Redesigning a nanobody against an NfeD-like protein

The target is an NfeD-like C-terminal domain-containing protein from Actinomycetes.

Target sequence: MARDASAVGRVGELVHPTRGADGPGEVKVRIRGASEIYLAWSEEPLPAGTAVLVVESRGARTVDVVPWSSPLPD

Starting nanobody, numbered sequentially along the chain: QWQLVESGGGLVQAGGSLRLSCTASGFTFSTYLMGWYRQTAGNEREWVAFIDIGGNTAYADSVKGRFTISRDNAKNTVYLQMNSLKPEDTAVYYCAARSDDEDEFSWGQGTPVTVSS

In silico complex, binder last:
Amino acid sequence: MARDASAVGRVGELVHPTRGADGPGEVKVRIRGASEIYLAWSEEPLPAGTAVLVVESRGARTVDVVPWSSPLPD
Amino acid sequence: QWQLVESGGGLVQAGGSLRLSCTASGFTFSTYLMGWYRQTAGNEREWVAFIDIGGNTAYADSVKGRFTISRDNAKNTVYLQMNSLKPEDTAVYYCAARSDDEDEFSWGQGTPVTVSS
């Protein structure tokens, strides 16, 4: 659905790991001061705590993510 | 008022290179996430690359190692250097921009790229 597009292009953090093609994880993304949680798919498995960038929306609060290698400030 | 304008598309032979540009006007470019998407006929638009305000980049698996996104904040321009082009890279390429405060991307009009064998 188009409403999940608000997450696209934002950095979030995985709160549950992804399993590549075998299953989604969950990503927490901050949107206008609120935290939102989406189901997250990635090409390779990624552990919880990984910083990720949302690159696409699949609708139904489900997004595609990639690892985001930018270090946190400090 | 601000706009995104893509350029640099055209016809190129497989194995060749093109450099796409997207220039923003009317606002402070340096606070925007910039990206490229592409769309082939009959398909949904697909993500190609992003570059954030700090210059960190990400690429779709299909273009990694062949495409490079970069930005020049002084010129309000983002670039997509496309090397080793394949016929499956044929698409209309769209520039996309979003600030942290916005809910939706702003889009350019698209620049067509055709890669012939």
């Amino acid at each position: 659905m188009a409403r999940d597009a608000s997450a696209v292009g934002r950095v979030g953090e995985l709160v549950h790991p992804t399993r590549g093609a075998d299953g989604p994880g969950e990503v927490k993304v901050r949107i206008r001061g609120a935290s939102e949680i989406y189901l997250a798919w990635s090409e390779e498995p990624l552990p919880a705590g990984t910083a990720v960038l949302v690159v696409e929306s699949r609708g139904a609060r489900t997004v595609d993510v990639v690892p985001w290698s930018s270090p946190l400030p400090d | 008022q601000w706009q995104l304008v893509e350029s640099g598309g055209g016809l190129v032979q497989a194995g060749g290179s093109l450099r796409l540009s997207c220039t923003a006007s009317g606002f402070t470019f340096s606070t925007y996430l910039m990206g490229w998407y592409r769309q082939t006929a009959g398909n949904e638009r697909e993500w190609v690359a992003f570059i954030d305000i700090g210059g960190n980049t990400a690429y779709a698996d299909s273009v990694k190692g062949r495409f490079t996104i970069s930005r020049d904040n002084a010129k309000n321009t983002v670039y997509l250097q496309m090397n080793s082009l394949k016929p499956e890279d044929t698409a209309v390429y769209y520039c996309a921009a979003r600030s942290d405060d916005e809910d939706e991307f702003s889009w350019g009009q698209g620049t067509p790229v055709t890669v012939s064998s």

All structures and outcomes described here are computed predictions, and real binding may differ.

The first candidate alters the binder by I to S at position 53 and R to K at position 98, and its predicted grip on the target tightens. Binder position 53, in CDR2, makes no lasting contact either way. In CDR3, R98 hydrogen bonds to the backbone of target V8 and G9 and lies against target R10. K98 instead bonds to the backbone of target A5, S6 and V8, still near the like charge of R10. Backbone oxygens suit a lysine's charged tip, but neither substitution can be credited alone. Both are carried forward.

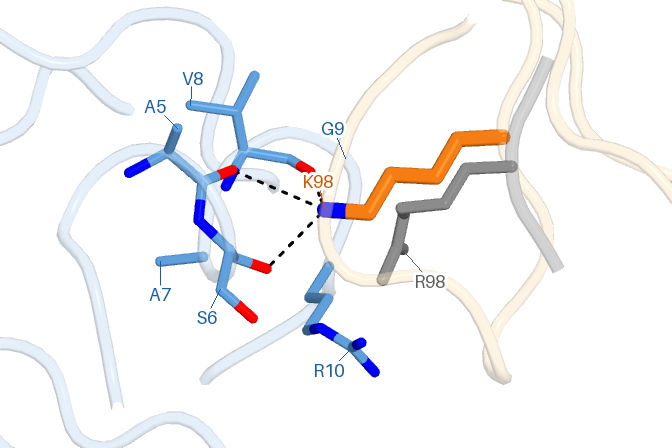
R to K at position 98 beside target A5 to R10, with the old side chain gray, the new one orange and target residues blue. Here and below, any dashes link polar atoms that lie close in one sampled model; only those that persist from model to model count as bonds in the text.

Following F to H at position 50 and T to A at position 57, the binder is predicted to bind far more weakly, and both are dropped. Binder F50 rests on target L53 and V55, while T57 only grazes target W68. The candidate cannot be placed reliably, so its contacts are unknown, but a polar histidine may suit that hydrophobic patch poorly.

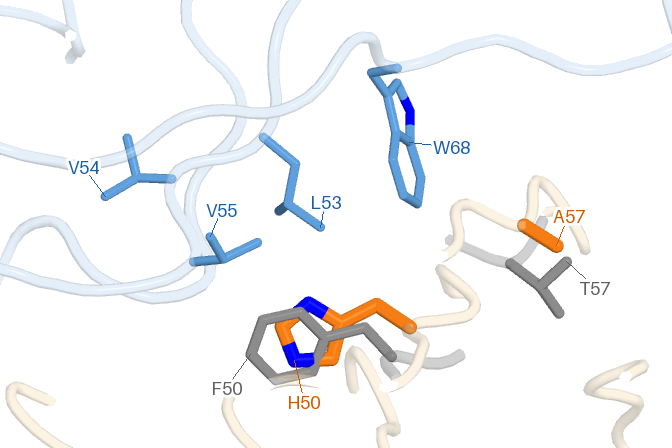
F to H at position 50 and T to A at position 57, with target L53, V55 and W68.

For N to S at position 56, the prediction is essentially unchanged affinity. Binder N56 lies against target W68 and S70. Serine keeps the W68 contact and hydrogen bonds to S70, so one small polar residue seems able to replace another. The best design so far retains N56.

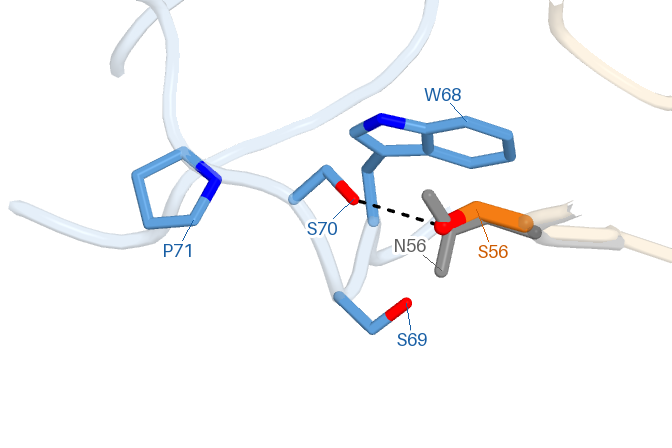
N to S at position 56, with target W68 to P71.

Versus the best design so far, the candidate with D to G at position 100 and D to P at position 103 is predicted to be the weaker binder, and is set aside. G100 preserves a backbone hydrogen bond to target R10. P103, however, gives up the aspartate's hydrogen bond to target S6 and salt bridge with target R32, and merely brushes target A5 and S6. Binder K98 also loses its bonds to target S6 and V8, suggesting a wider disturbance of CDR3.

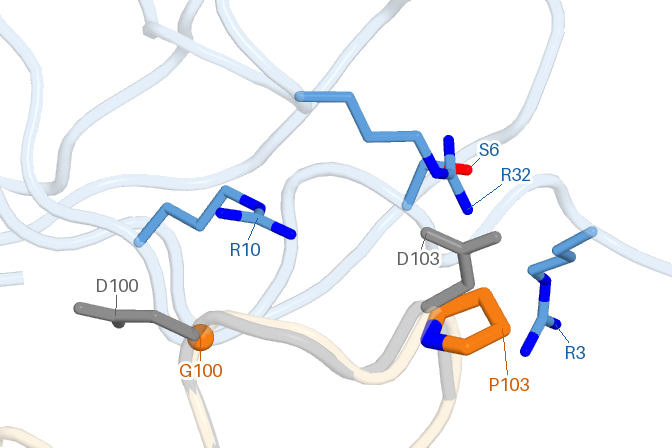
D to G at position 100 and D to P at position 103, with target S6, R10 and R32.

Modelling indicates that F to L at position 105 strengthens the interface. Binder F105 covers target V8 and G9, whereas leucine touches only V8. Binder E104 now settles against target A5, and D103 loses a hydrogen bond to target S6. The smaller hydrophobic side chain may let the loop sit more comfortably. L105 is carried forward.

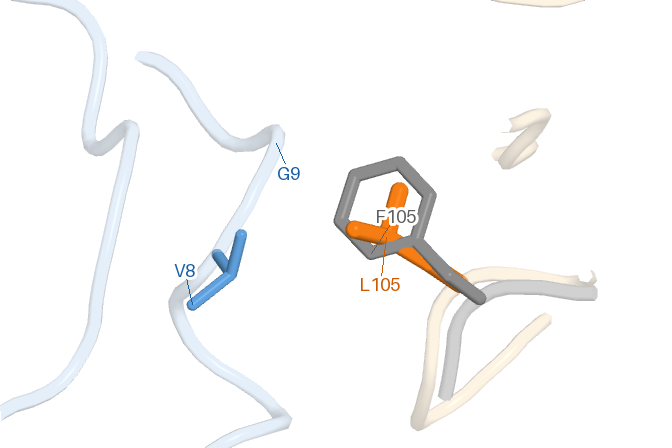
F to L at position 105, with target V8 and G9.

The candidate with F to Y at position 50 and A to K at position 58 is expected to bind far less tightly than the best design so far. Binder F50 and A58 ordinarily meet target L53, V55 and W68, and no dependable arrangement emerges after the change. A hydroxyl and a long charged side chain may be hard to accommodate on this nonpolar surface. Neither is kept.

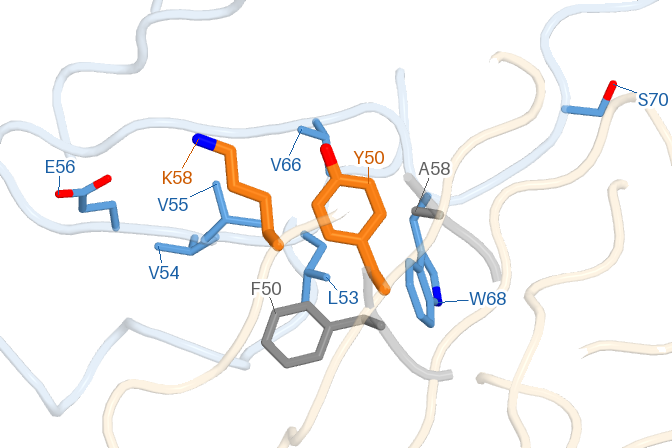
F to Y at position 50 and A to K at position 58, with target L53, V55 and W68.

The binder is next altered by D to G at position 103 and L to W at position 105, and its predicted grip loosens greatly. W105 contacts target V8 and G9 and adds a hydrogen bond to the V8 backbone. Yet G103 loses hold of target S6 and R32, and binder K98 and D100 also lose hydrogen bonds. A local gain apparently cannot offset losses across the loop, and the pair is discarded.

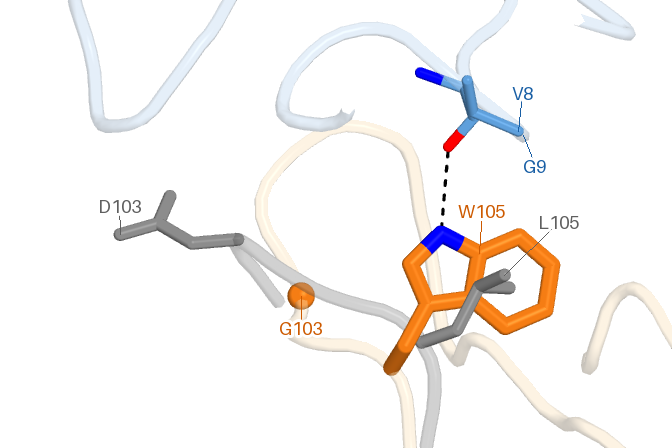
D to G at position 103 and L to W at position 105, with target V8 and G9 and the old binder overlaid on the new pose.

Following N to Y at position 56 and E to V at position 104, computed binding is far weaker, so neither is retained. Binder N56 normally touches target W68, and E104 touches target A5. With no trustworthy structure for the candidate, contacts cannot say which substitution does the damage.

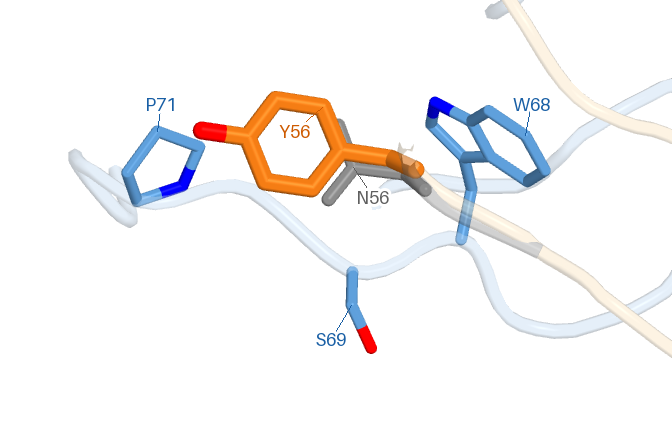
N to Y at position 56, with target W68, S69 and P71.

For A to R at position 58 and D to T at position 103, the predicted outcome is a loss of affinity. R58 reaches target L53 as well as W68, but binder W47 loses contact with target E56, and binder D52 with W68. T103 bonds to the backbone of target A5 instead of S6 and cannot form the salt bridge with target R32. Either set of losses could matter, and both substitutions are dropped.

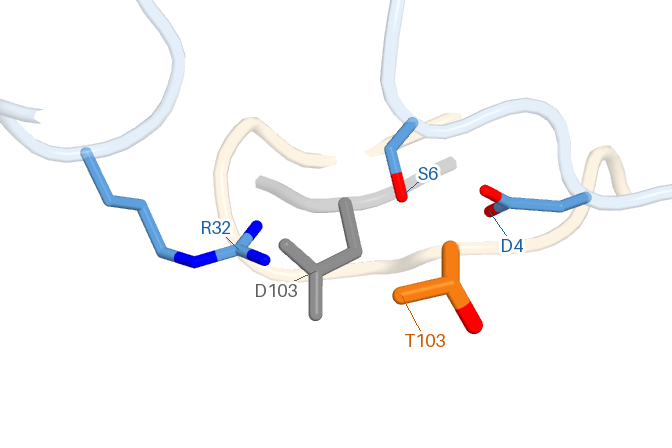
D to T at position 103, with target D4, S6 and R32.

Against the best design so far, the candidate with N to I at position 56 and K to W at position 98 is predicted to be much the weaker binder, and is rejected. Its placement is too uncertain to read contacts. Tryptophan plausibly cannot reproduce the lysine's bonds to the backbone of target S6 and V8, though isoleucine beside target W68 may also contribute.

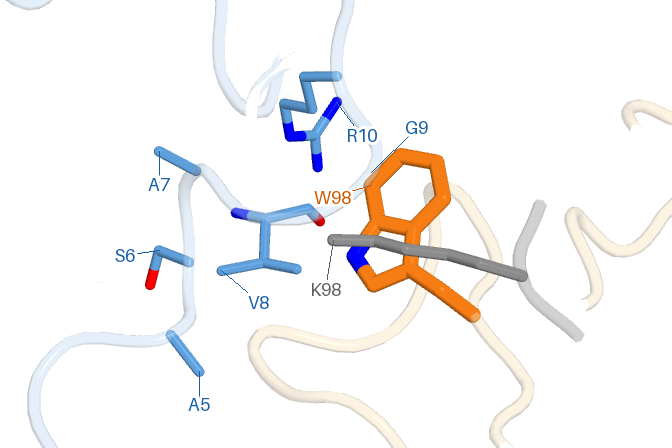
K to W at position 98, with target A5 to R10.

Modelling suggests that K to S at position 98 with D to R at position 101 weakens the interface. The short S98 bonds to the backbone of target G9 instead of S6 and V8. Binder D101 has a backbone hydrogen bond to target R32, whereas R101 finds no stable partner. Shorter reach and a positive charge near target arginines are both possible causes. Neither substitution stays.

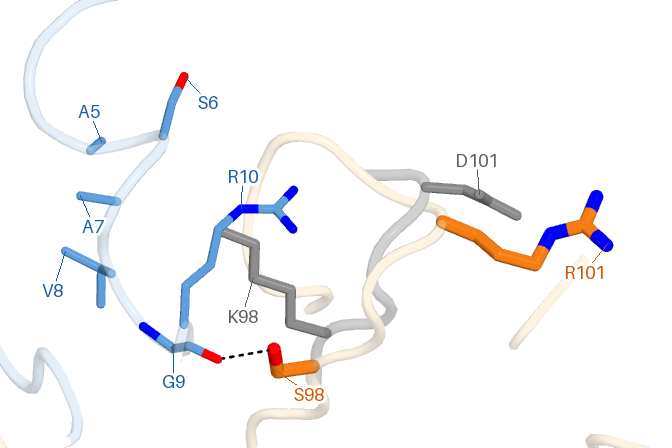
K to S at position 98 and D to R at position 101, with target A5 to R10.

The candidate with D to L at position 52 is expected to bind about as well as the best design so far. Both side chains lean on target W68. Elsewhere, binder F50 trades target L53 for V8, binder D100 gains a backbone bond to target R32, and binder W47 loses target E56. These shifts may roughly cancel, and D52 remains.

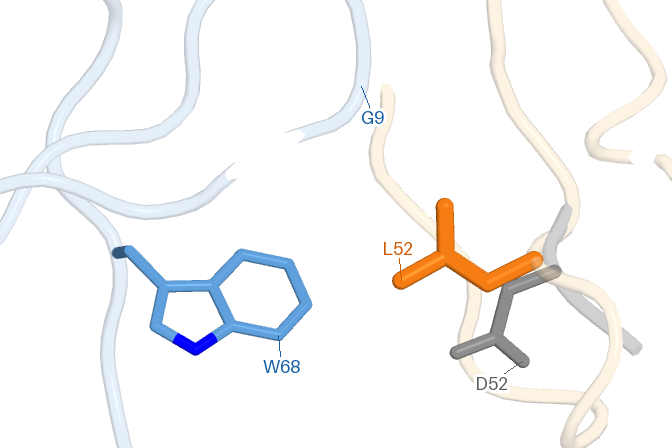
D to L at position 52, with target G9 and W68 and the old binder overlaid on the new pose.

Altering the binder by D to E at position 52 loosens its predicted grip, so D52 stays. Glutamate rests on target W68 just as aspartate does, and the contacts do not explain the loss. Even a substitution that conserves charge can cost more than one that removes it.

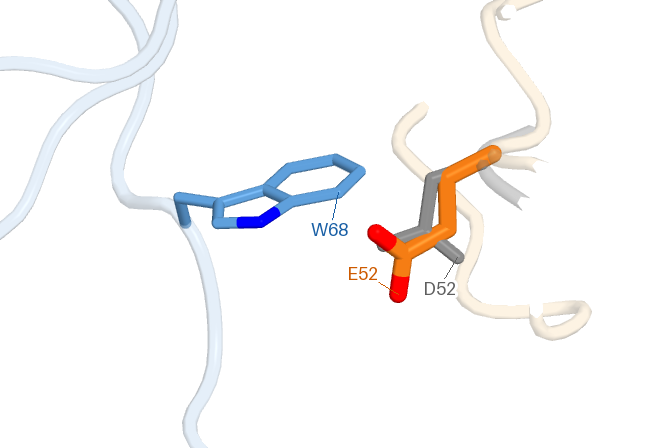
D to E at position 52, with target W68.

Following K to A at position 98 and D to P at position 100, the binder is predicted to bind more weakly. A98 only skims target G9, without the lysine's bonds to target S6 and V8. P100 loses the backbone bond to target R10. Alanine has no side-chain donor and proline restricts the backbone, so either could be responsible. Both are discarded.

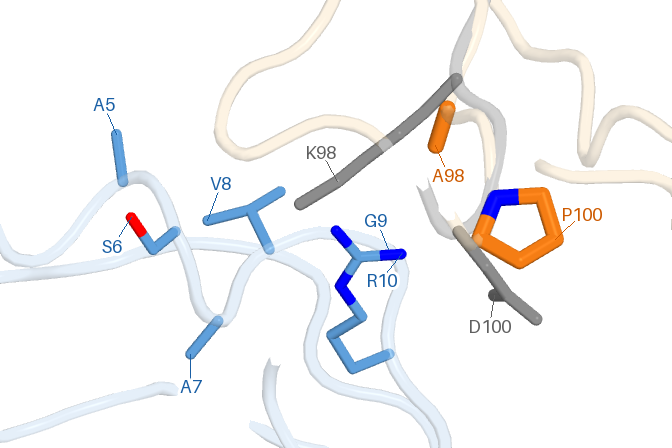
K to A at position 98 and D to P at position 100, with target A5 to R10.

For L to G at position 33 and T to G at position 57, the prediction is lower affinity, and neither is adopted. Binder L33, in CDR1, sits on target G9, a contact glycine loses. T57 hydrogen bonds to target S70 in the best design so far, while G57 only grazes target W68 and L72. Binder W47 and F50 shift their contacts too, so the removed side chains may help position their neighbours.

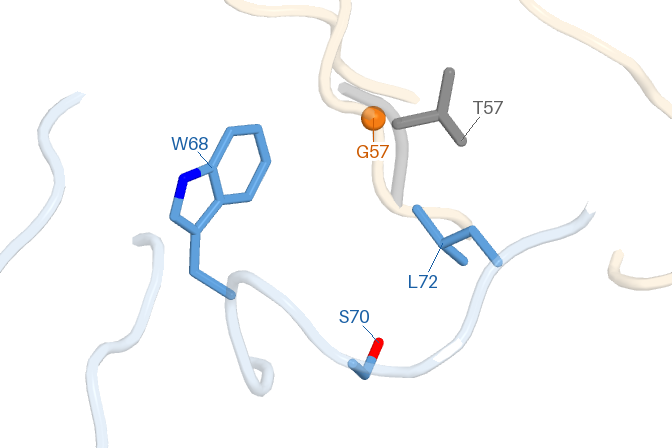
T to G at position 57, with target W68, S70 and L72.

Compared with the best design so far, the candidate with F to M at position 50 and K to A at position 98 is predicted to be a far weaker binder, and is dropped. M50 keeps target L53 but exchanges V55 for W68, and A98 again lacks the bonds to the target backbone. The loss exceeds that of the earlier A98 candidate, hinting that the aromatic ring matters, although the accompanying substitutions differ.

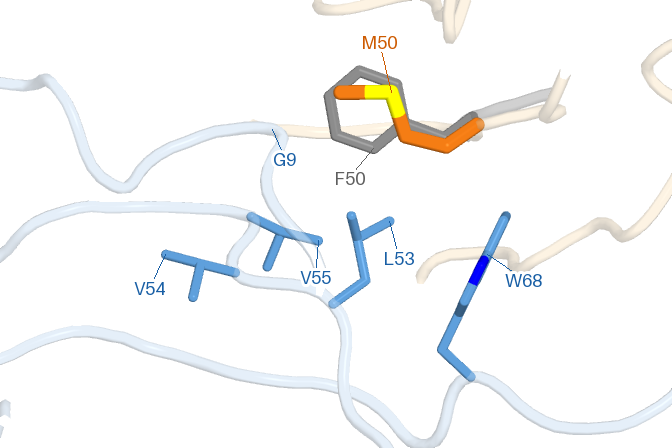
F to M at position 50, with target G9, L53, V55 and W68.

In the model, N to W at position 56 weakens the interface. Tryptophan extends from target W68 to S70 and P71, and binder E104 gains a salt bridge with target R3. These added contacts do not account for the result, a reminder that touching more of the target need not help. N56 is retained.

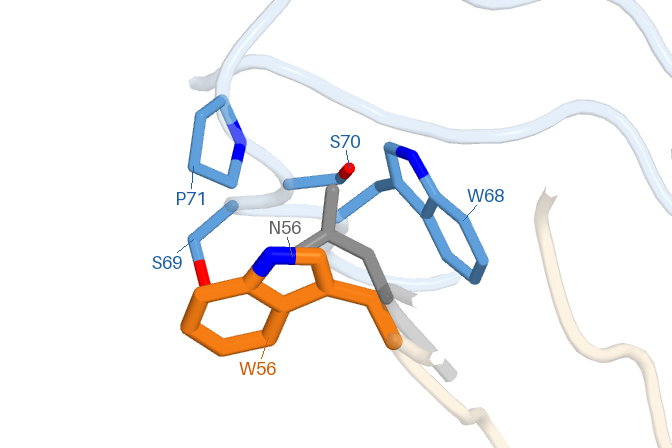
N to W at position 56, with target W68 to P71.

The candidate with K to R at position 98 and S to T at position 99 is expected to bind more tightly than the best design so far. R98 keeps the bonds to the backbone of target S6 and V8 and also lies against target R10, as flat arginine groups can despite their like charge. Binder position 99 makes no lasting contact before or after. Binder L33 gains target L53 and W68, and D103 takes over from D100 in bonding to R10 while losing its backbone pairing with S6. Threonine might shape the loop indirectly, but its effect cannot be separated from the arginine's. Both are kept.

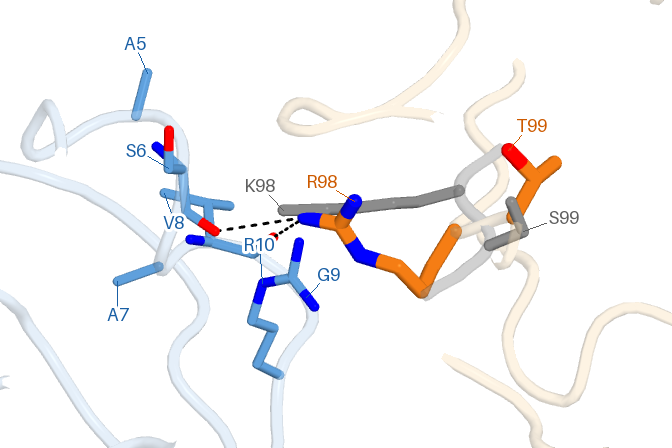
K to R at position 98 and S to T at position 99, with target A5 to R10.

This candidate is the best design overall: QWQLVESGGGLVQAGGSLRLSCTASGFTFSTYLMGWYRQTAGNEREWVAFIDSGGNTAYADSVKGRFTISRDNAKNTVYLQMNSLKPEDTAVYYCAARTDDEDELSWGQGTPVTVSS

It differs from the start by I to S at position 53, S to T at position 99 and F to L at position 105, with position 98 restored to arginine. It is predicted to bind far better than the starting nanobody, with moderate confidence in the modelled interface.

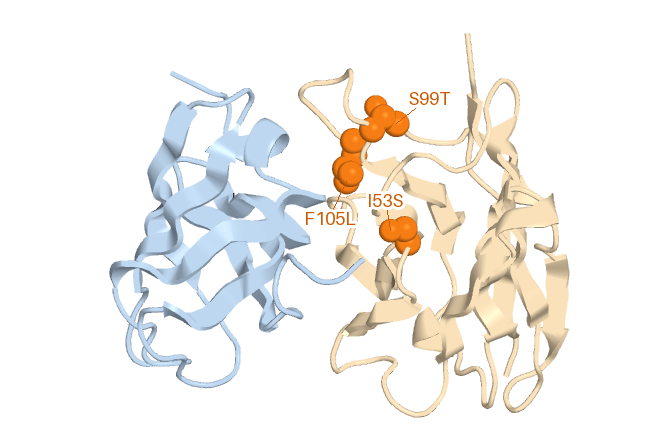
The whole final complex, with the target pale blue, the binder pale orange and side chains that differ from the start as orange spheres.

The predictions favor a binder that covers the target's hydrophobic surface with nonpolar side chains: W47 on target V55, E56 and V66, F50 on target L53 and V55, and L33 on target G9, L53 and W68. Binder Y37 adds a hydrogen bond to the target V55 backbone, though neither it nor W47 is varied here. Around target W68, they favor compact binder residues: alanine at 58, asparagine or serine at 56, and aspartate or leucine at 52.

In CDR3, they favor a long basic side chain at 98 that reaches the backbone of target S6 and V8, aspartate at 103 to pair with target R32, and leucine rather than an aromatic at 105 against target V8. The clearest things to avoid are tryptophan at 56 and glutamate at 52, each unfavorable alone. Paired substitutions also argue, less directly, against replacing F50 or D103, placing long basic residues at 58, putting short or aromatic residues at 98, and introducing glycine or proline into the contacting loops.